The target is the NTP pyrophosphohydrolase MazG putative catalytic core domain-containing protein from Candidatus Lokiarchaeota archaeon.

Target sequence: MKKEDITEYCYALRLKDITLGFLSILNRFEDYYQENTNPPDHDKVLSWILGSLLSQINEIISNKEKHPDILEVYNALEDLINFINELGENIDFKVLQEKVREISIKNMNNLAKLSEKNDL

Starting minibinder: SSRREAVARAAEFSERLAELLLERVRRGEAGDDLEAFVERVARELRGLVDERNYEEILAIFKAPVKARGDRSAEEAVRIGADNAREFVRALQ

Predicted starting complex, target first:
């Protein structure tokens, strides 16, 4: 197993944790606002959640040209970043959930290929 | 909520699919085309889950069998089952 292959696998693992974790957070956010009768400002809390996501993926995405096997996932993440930034406070939450869900599936499929390639 | 109900059905589908796939692989019933085998078993369970979760969970099971390499059929199915479980947990 080459050193570069190990590094790419580790980034894909981090992306799995980030994307599945964010999907879970979005679902809990949805539940909270449906169940709470006097919740804090919806758009403000969502903005904090999205800021956390962007902070986590910006470092990883800066390495996209080094990781050809996960490039499709990186492109989907860039599209998500643009979606979040373009709409600001007017983000359609269901579309956001959909995009994160699709990215997590793409990344899990890429992980299966990377795991096989590296005998993991 | 309706999301919780759909996720509960997806969890049931995922765990039952894993159980049946592993059982039949151990009996030598997978045959030469492991991807087709996974699809056949999943179809037996289609009524447990909505169409979207069916297609996505099936894709998660299929990815490691497509990229199996030198792995046994049992190992490839276990990887798919573990991945599907993580996905369903994130939906909860």
């Amino acid at each position: 197993m080459k050193k570069e292959d190990i590094t790419e696998y580790c980034y894909a693992l981090r992306l799995k944790d980030i994307t599945l974790g964010f999907l879970s957070i979005l679902n809990r956010f949805e539940d909270y606002y449906q169940e709470n009768t006097n919740p804090p400002d919806h758009d403000k809390v969502l903005s904090w959640i999205l800021g956390s996501l962007l902070s986590q993926i910006n470092e990883i995405i800066s390495n996209k040209e080094k990781h050809p096997d996960i490039l499709e996932v990186y492109n989907a993440l860039e599209d998500l970043i643009n979606f979040i930034n373009e709409l600001g406070e007017n983000i359609d939450f269901k579309v956001l959930q959909e995009k994160v869900r699709e990215i997590s599936i793409k990344n899990m499929n890429n992980l299966a290929k990377l795991s096989e390639k590296n005998d993991l | 909520s309706s999301r919780r109900e759909a996720v509960a059905r997806a969890a049931e589908f995922s765990e039952r699919l894993a159980e049946l796939l592993l059982e039949r692989v151990r009996r030598g019933e997978a045959g030469d085309d492991l991807e087709a085998f996974v699809e056949r078993v999943a179809r037996e369970l289609r009524g447990l889950v909505d169409e979207r979760n069916y297609e996505e969970i099936l894709a998660i099971f299929k990815a490691p069998v497509k990229a199996r390499g030198d792995r046994s059929a049992e190992e490839a199915v276990r990887i798919g089952a573990d991945n599907a479980r993580e996905f369903v947990r994130a939906l909860q």

All structures here, and the effects of every edit, are inferred from computation rather than measured.

What does E86I do to predicted binding? Decline, and a steep one. In the starting design, Glu86 on the binder's fourth helix forms a salt bridge with the target's Lys16. Isoleucine cannot pair with that charge, which may be why the variant has no reliable placement on the target.

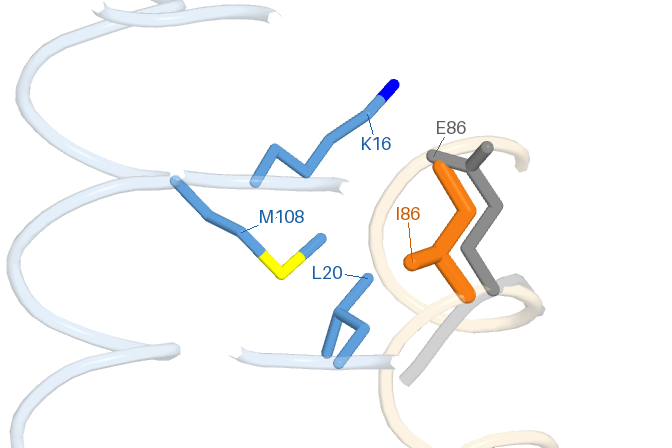
E86I overlaid on the parent's pose, with the old side chain gray, the new one orange, and target residues Lys16, Leu20 and Met108 blue. In every panel, a dashed line is a polar contact in that particular model; the text counts only contacts that most of the models share.

Does F87D damage the interface? No, predicted binding holds, and the parent sequence stays. Phe87, also on helix 4, rests against the target's Arg101, Ile105 and Met108. Aspartate trades that packing for a salt bridge with Arg101, while the binder's Glu56 loses its own bridge to that residue. Gains and losses seem to cancel.

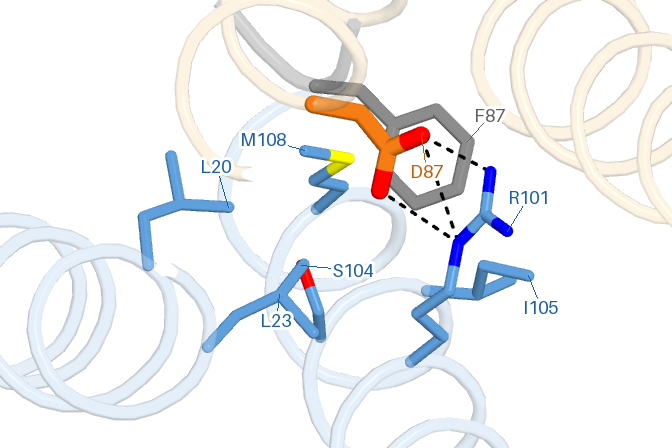
F87D among target residues including Arg101, Ile105 and Met108.

Is E56D+R71Q a gain or a loss for binding? A predicted gain, and it becomes the parent sequence. On helix 3, the shorter Asp56 keeps the salt bridge to the target's Arg101 and the contact with Ile105. In the binder's loop, Gln71 gives up arginine's hydrogen bonds to target Ser115 and Leu120, and only grazes the latter. These contacts don't explain the gain, and neither edit can be credited alone.

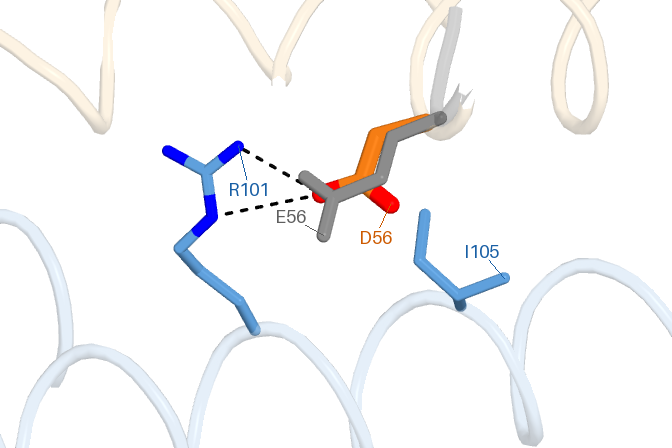
E56D beside the target's Arg101 and Ile105.

Does D56W leave binding better or worse than in the parent sequence? Far worse, by prediction, with no dependable binding arrangement. Tryptophan removes the charge that pairs with the target's Arg101 and puts a large ring where a small side chain meets Ile105. Either change could be responsible.

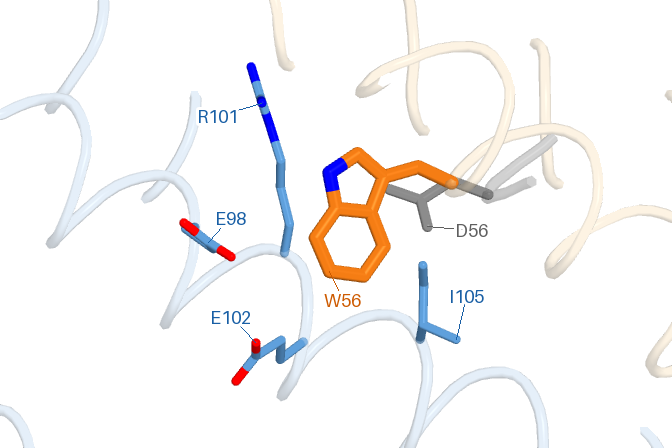
D56W with target residues Glu98, Arg101, Glu102 and Ile105.

Does binding drop with E75R? No, it is predicted to climb, and the edit is carried forward. Glu75 on helix 4 has no consistent partner on the target. Arginine hydrogen-bonds to the backbone of the target's Asp119 and Leu120 and lies against Leu120, while the binder's Gln71 picks up contact with target Glu116. A long, positive side chain plausibly suits this acidic tail.

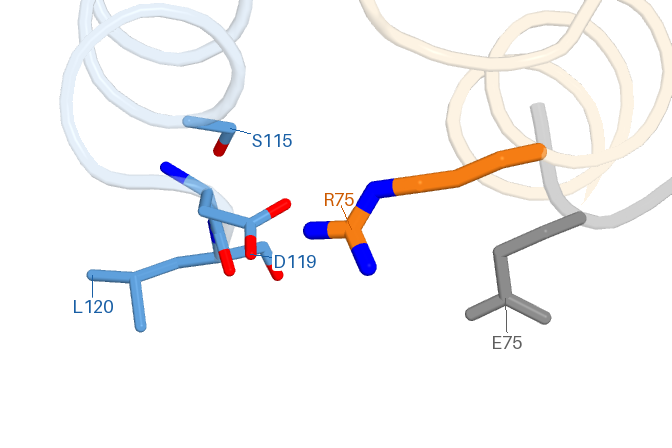
E75R near the target's Ser115, Asp119 and Leu120.

What is the expected consequence of Q71Y+A90E for binding? A large decline. Tyr71 keeps the loop's contact with target Glu116 and adds hydrogen bonds to Asp119 and Leu120. On helix 4, Glu90 still touches target Leu20 but loses alanine's contact with Leu23 and its backbone hydrogen bond to Asn27. A charge may sit poorly on those leucines, though this step doesn't separate the edits.

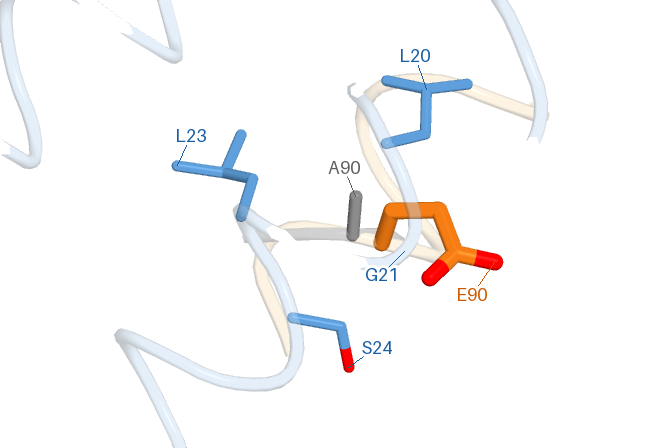
A90E with target residues Leu20, Gly21, Leu23 and Ser24.

Would Q71R+N83Y harm the interface? No, it is predicted to benefit binding, and both edits enter the parent sequence. The restored Arg71 hydrogen-bonds to the target's Ser115 through both its side chain and its backbone. On helix 4, Asn83 touches only target Met108, whereas tyrosine also covers Leu111 and Ala112, a nonpolar patch suited to a ring. Either edit or both may supply the gain.

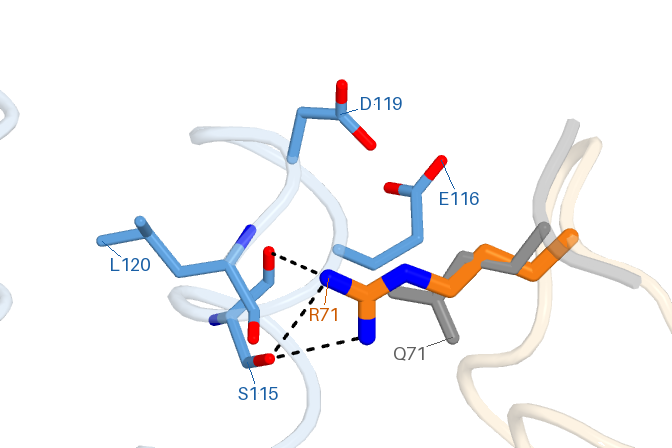
Q71R beside the target's Ser115, Glu116, Asp119 and Leu120.

Does R75E count as a gain or a loss? A heavy loss in predicted binding, with no trustworthy pose. Glutamate's side chain cannot donate arginine's hydrogen bond to the backbone of target Leu120, and the acidic tail may repel it. Earlier designs dock with Glu75, so its cost seems to depend on the surrounding sequence.

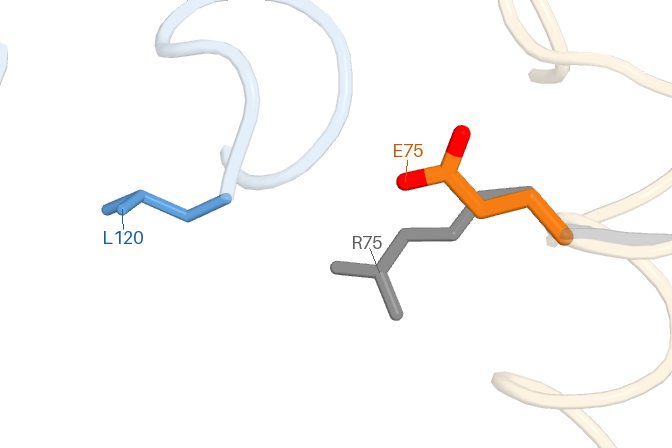
R75E overlaid on the parent's pose, next to target Leu120.

Is binding better or worse with N53V+A90Q? Much worse, as modelled, and the binder's placement becomes uncertain. Valine cannot make the hydrogen bond from Asn53, on helix 3, to the target's Arg101. Glutamine may also crowd the spot where the binder's Ala90 meets target Leu20. Their shares of the damage are unknown.

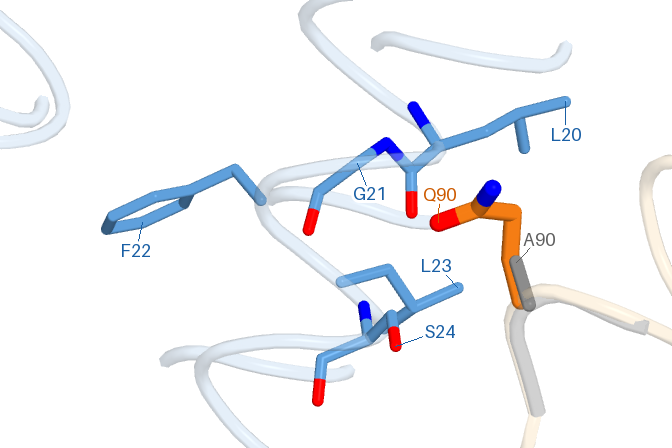
A90Q overlaid on the parent's pose, with target residues Leu20 through Ser24.

Does binding fall with R52A+R71H? Yes, it is predicted to fall sharply, leaving no convincing complex. Alanine removes the salt bridge between Arg52 on helix 3 and the target's Glu98. Histidine may be too short to reproduce Arg71's hydrogen bonds to target Ser115, so two separate attachments are at risk together.

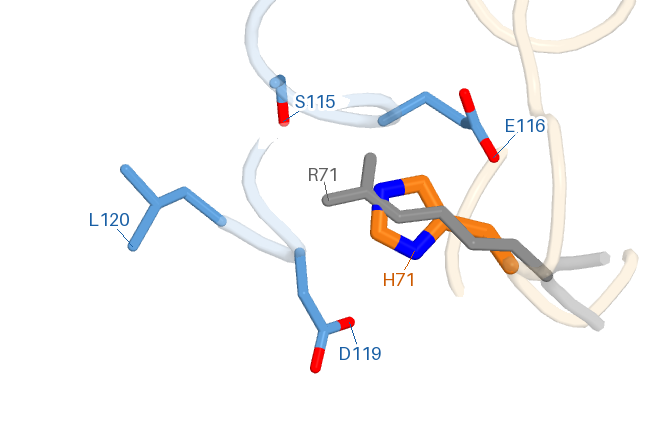
R71H overlaid on the parent's pose, near target Ser115, Glu116, Asp119 and Leu120.

Which word describes the effect of R3E+G69K on predicted binding? Decline, by a wide margin, with no clear docking position. Arg3 on helix 1 forms salt bridges with the target's Glu30 and Asp31, so reversing its charge probably brings repulsion. The binder's Gly69 only brushes target Glu116, but replacing a loop glycine could carry its own cost in backbone strain.

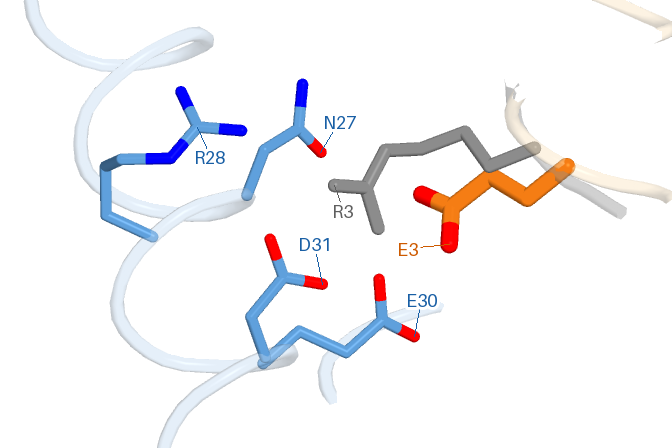
R3E overlaid on the parent's pose, with target Asn27, Arg28, Glu30 and Asp31.

Does A67V+L91I hurt the interface? Yes, predicted binding suffers badly. In the parent sequence, Ala67 on helix 3 nestles against target Ala112 and Lys113, and Leu91 on helix 4 meets target Leu23. The variant shifts position, with Val67 at the target's Asp41 and Ile91 at its Gln56. Both new side chains branch close to the backbone, which may spoil the original fit.

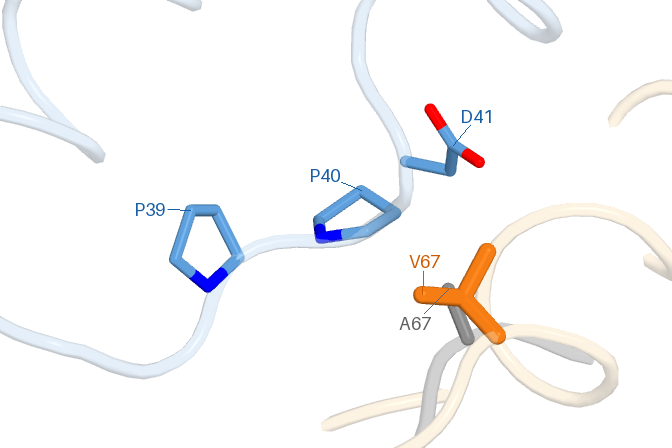
A67V with the old binder overlaid on the new pose, near target Pro39, Pro40 and Asp41.

Is D56G a gain or a loss? A large predicted loss, and no pose can be trusted. Glycine has no side chain to pair with target Arg101 or touch Ile105, and it may loosen helix 3. Taken with the tryptophan step, this suggests that binder position 56 needs a modestly sized acid.

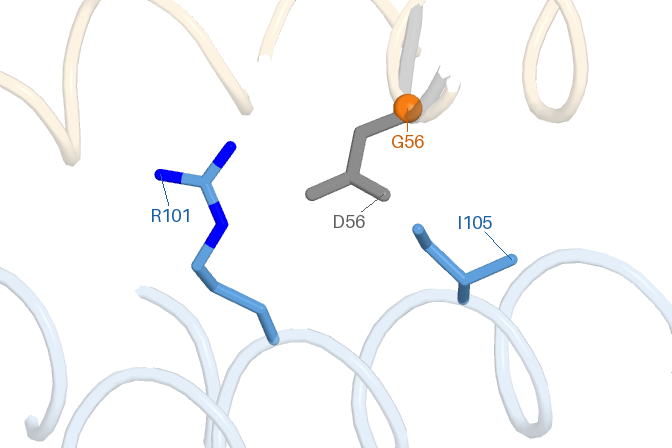
D56G overlaid on the parent's pose, beside target Arg101 and Ile105.

Does F87E+A90W bind better or worse than the parent sequence? Far worse in the prediction, without a settled placement. The binder's Phe87 lies against target Arg101, and its Ala90 against target Leu20. Since aspartate at 87 is tolerated in an earlier step, the bulky Trp90 is the likelier culprit, although Glu87 isn't cleared.

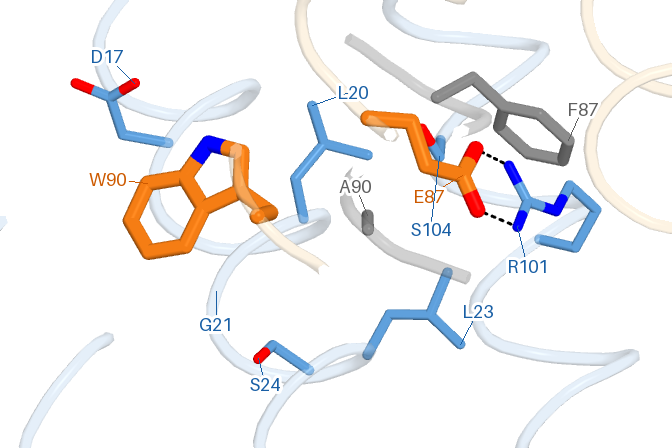
F87E+A90W among target residues including Leu20, Leu23, Ser24 and Arg101.

Does binding drop with N53D? No, it is predicted to hold steady, and the parent sequence keeps Asn53. The hydrogen bond to the target's Arg101 becomes a salt bridge. The binder's Asp56 already pairs with that arginine, so a second negative charge may add little.

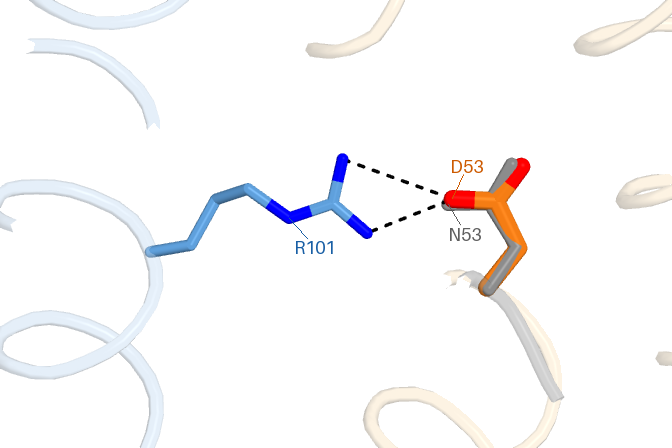
N53D next to the target's Arg101.

In short, what does R52F+I60V mean for modelled binding? A major decline, with no credible pose. Phenylalanine cannot keep Arg52's salt bridge to target Glu98, while valine trims the helix 3 side chain that meets target Ile105 and Met108. Both steps that remove Arg52 fare badly, but neither tests it alone.

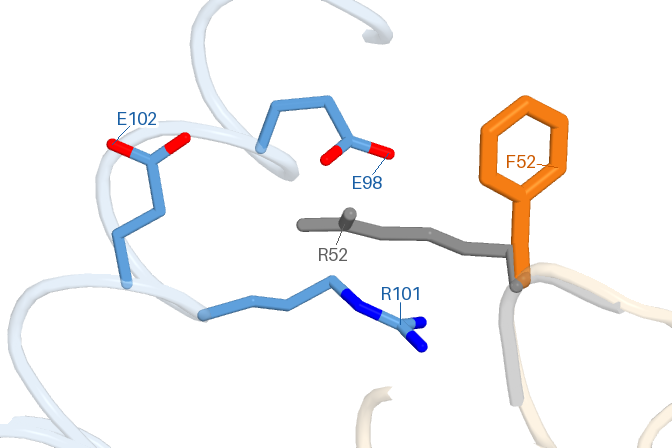
R52F overlaid on the parent's pose, with target Glu98, Arg101 and Glu102.

Would A67Q+R71F damage the interface? Yes, binding is expected to suffer greatly, and the binder finds no definite position. Glutamine may be too large for Ala67's place against target Ala112 and Lys113, and phenylalanine's ring cannot replace Arg71's hydrogen bonds to target Ser115. Either could account for the result.

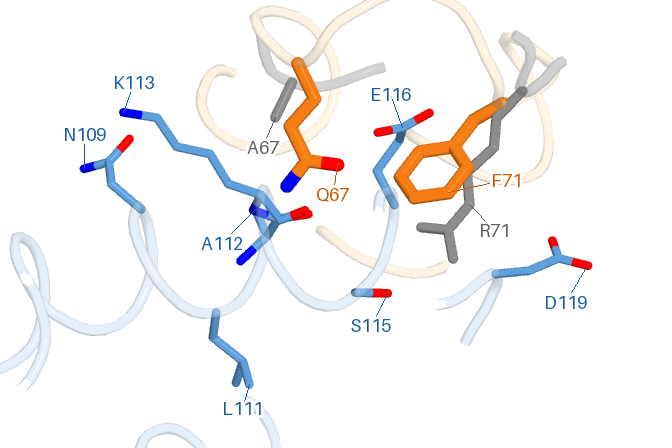
A67Q+R71F overlaid on the parent's pose, near target residues including Ala112, Lys113, Ser115 and Glu116.

The best design overall is the parent sequence from the Q71R+N83Y step, with a confidently predicted interface and far better computed binding than the start. Because position 71 returns to arginine, its net edits are E56D+E75R+N83Y.

Final sequence: SSRREAVARAAEFSERLAELLLERVRRGEAGDDLEAFVERVARELRGLVDERNYEDILAIFKAPVKARGDRSAERAVRIGADYAREFVRALQ

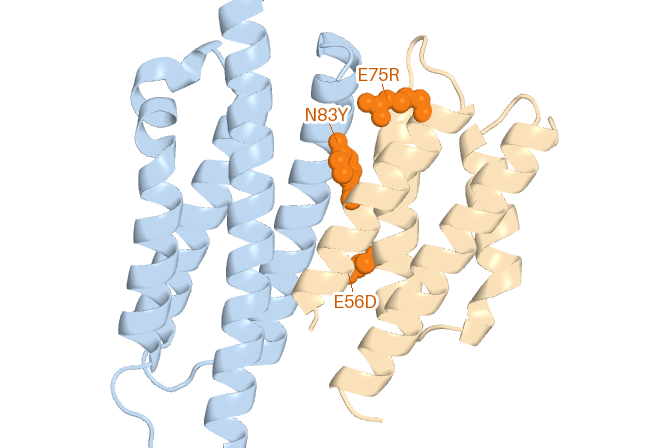
The final complex, with the target pale blue, the binder pale orange, and side chains that differ from the start as orange spheres.

So what does this target want? The predictions favor a binder whose third and fourth helices cover the target's nonpolar patches and match the charges around them. The firmest evidence, from single edits, supports an acid at binder position 56 for target Arg101, glutamate at 86 for target Lys16, and arginine at 75 for the target's tail. There is some freedom at binder positions 53 and 87, where aspartate is tolerated.

Paired edits point, less certainly, to the binder's Tyr83 over target Met108, Leu111 and Ala112, and to its arginines at 3, 52 and 71, facing the target's Glu30 and Asp31, Glu98, and Ser115 respectively. They also favor keeping the binder's Ile60 and Leu91, a hydrogen-bonding side chain at 53, and small alanines at 67 and 90. The predictions argue against removing or reversing the matched charges, putting glycine or a bulky ring at 56, and enlarging those alanines where the helices approach the target.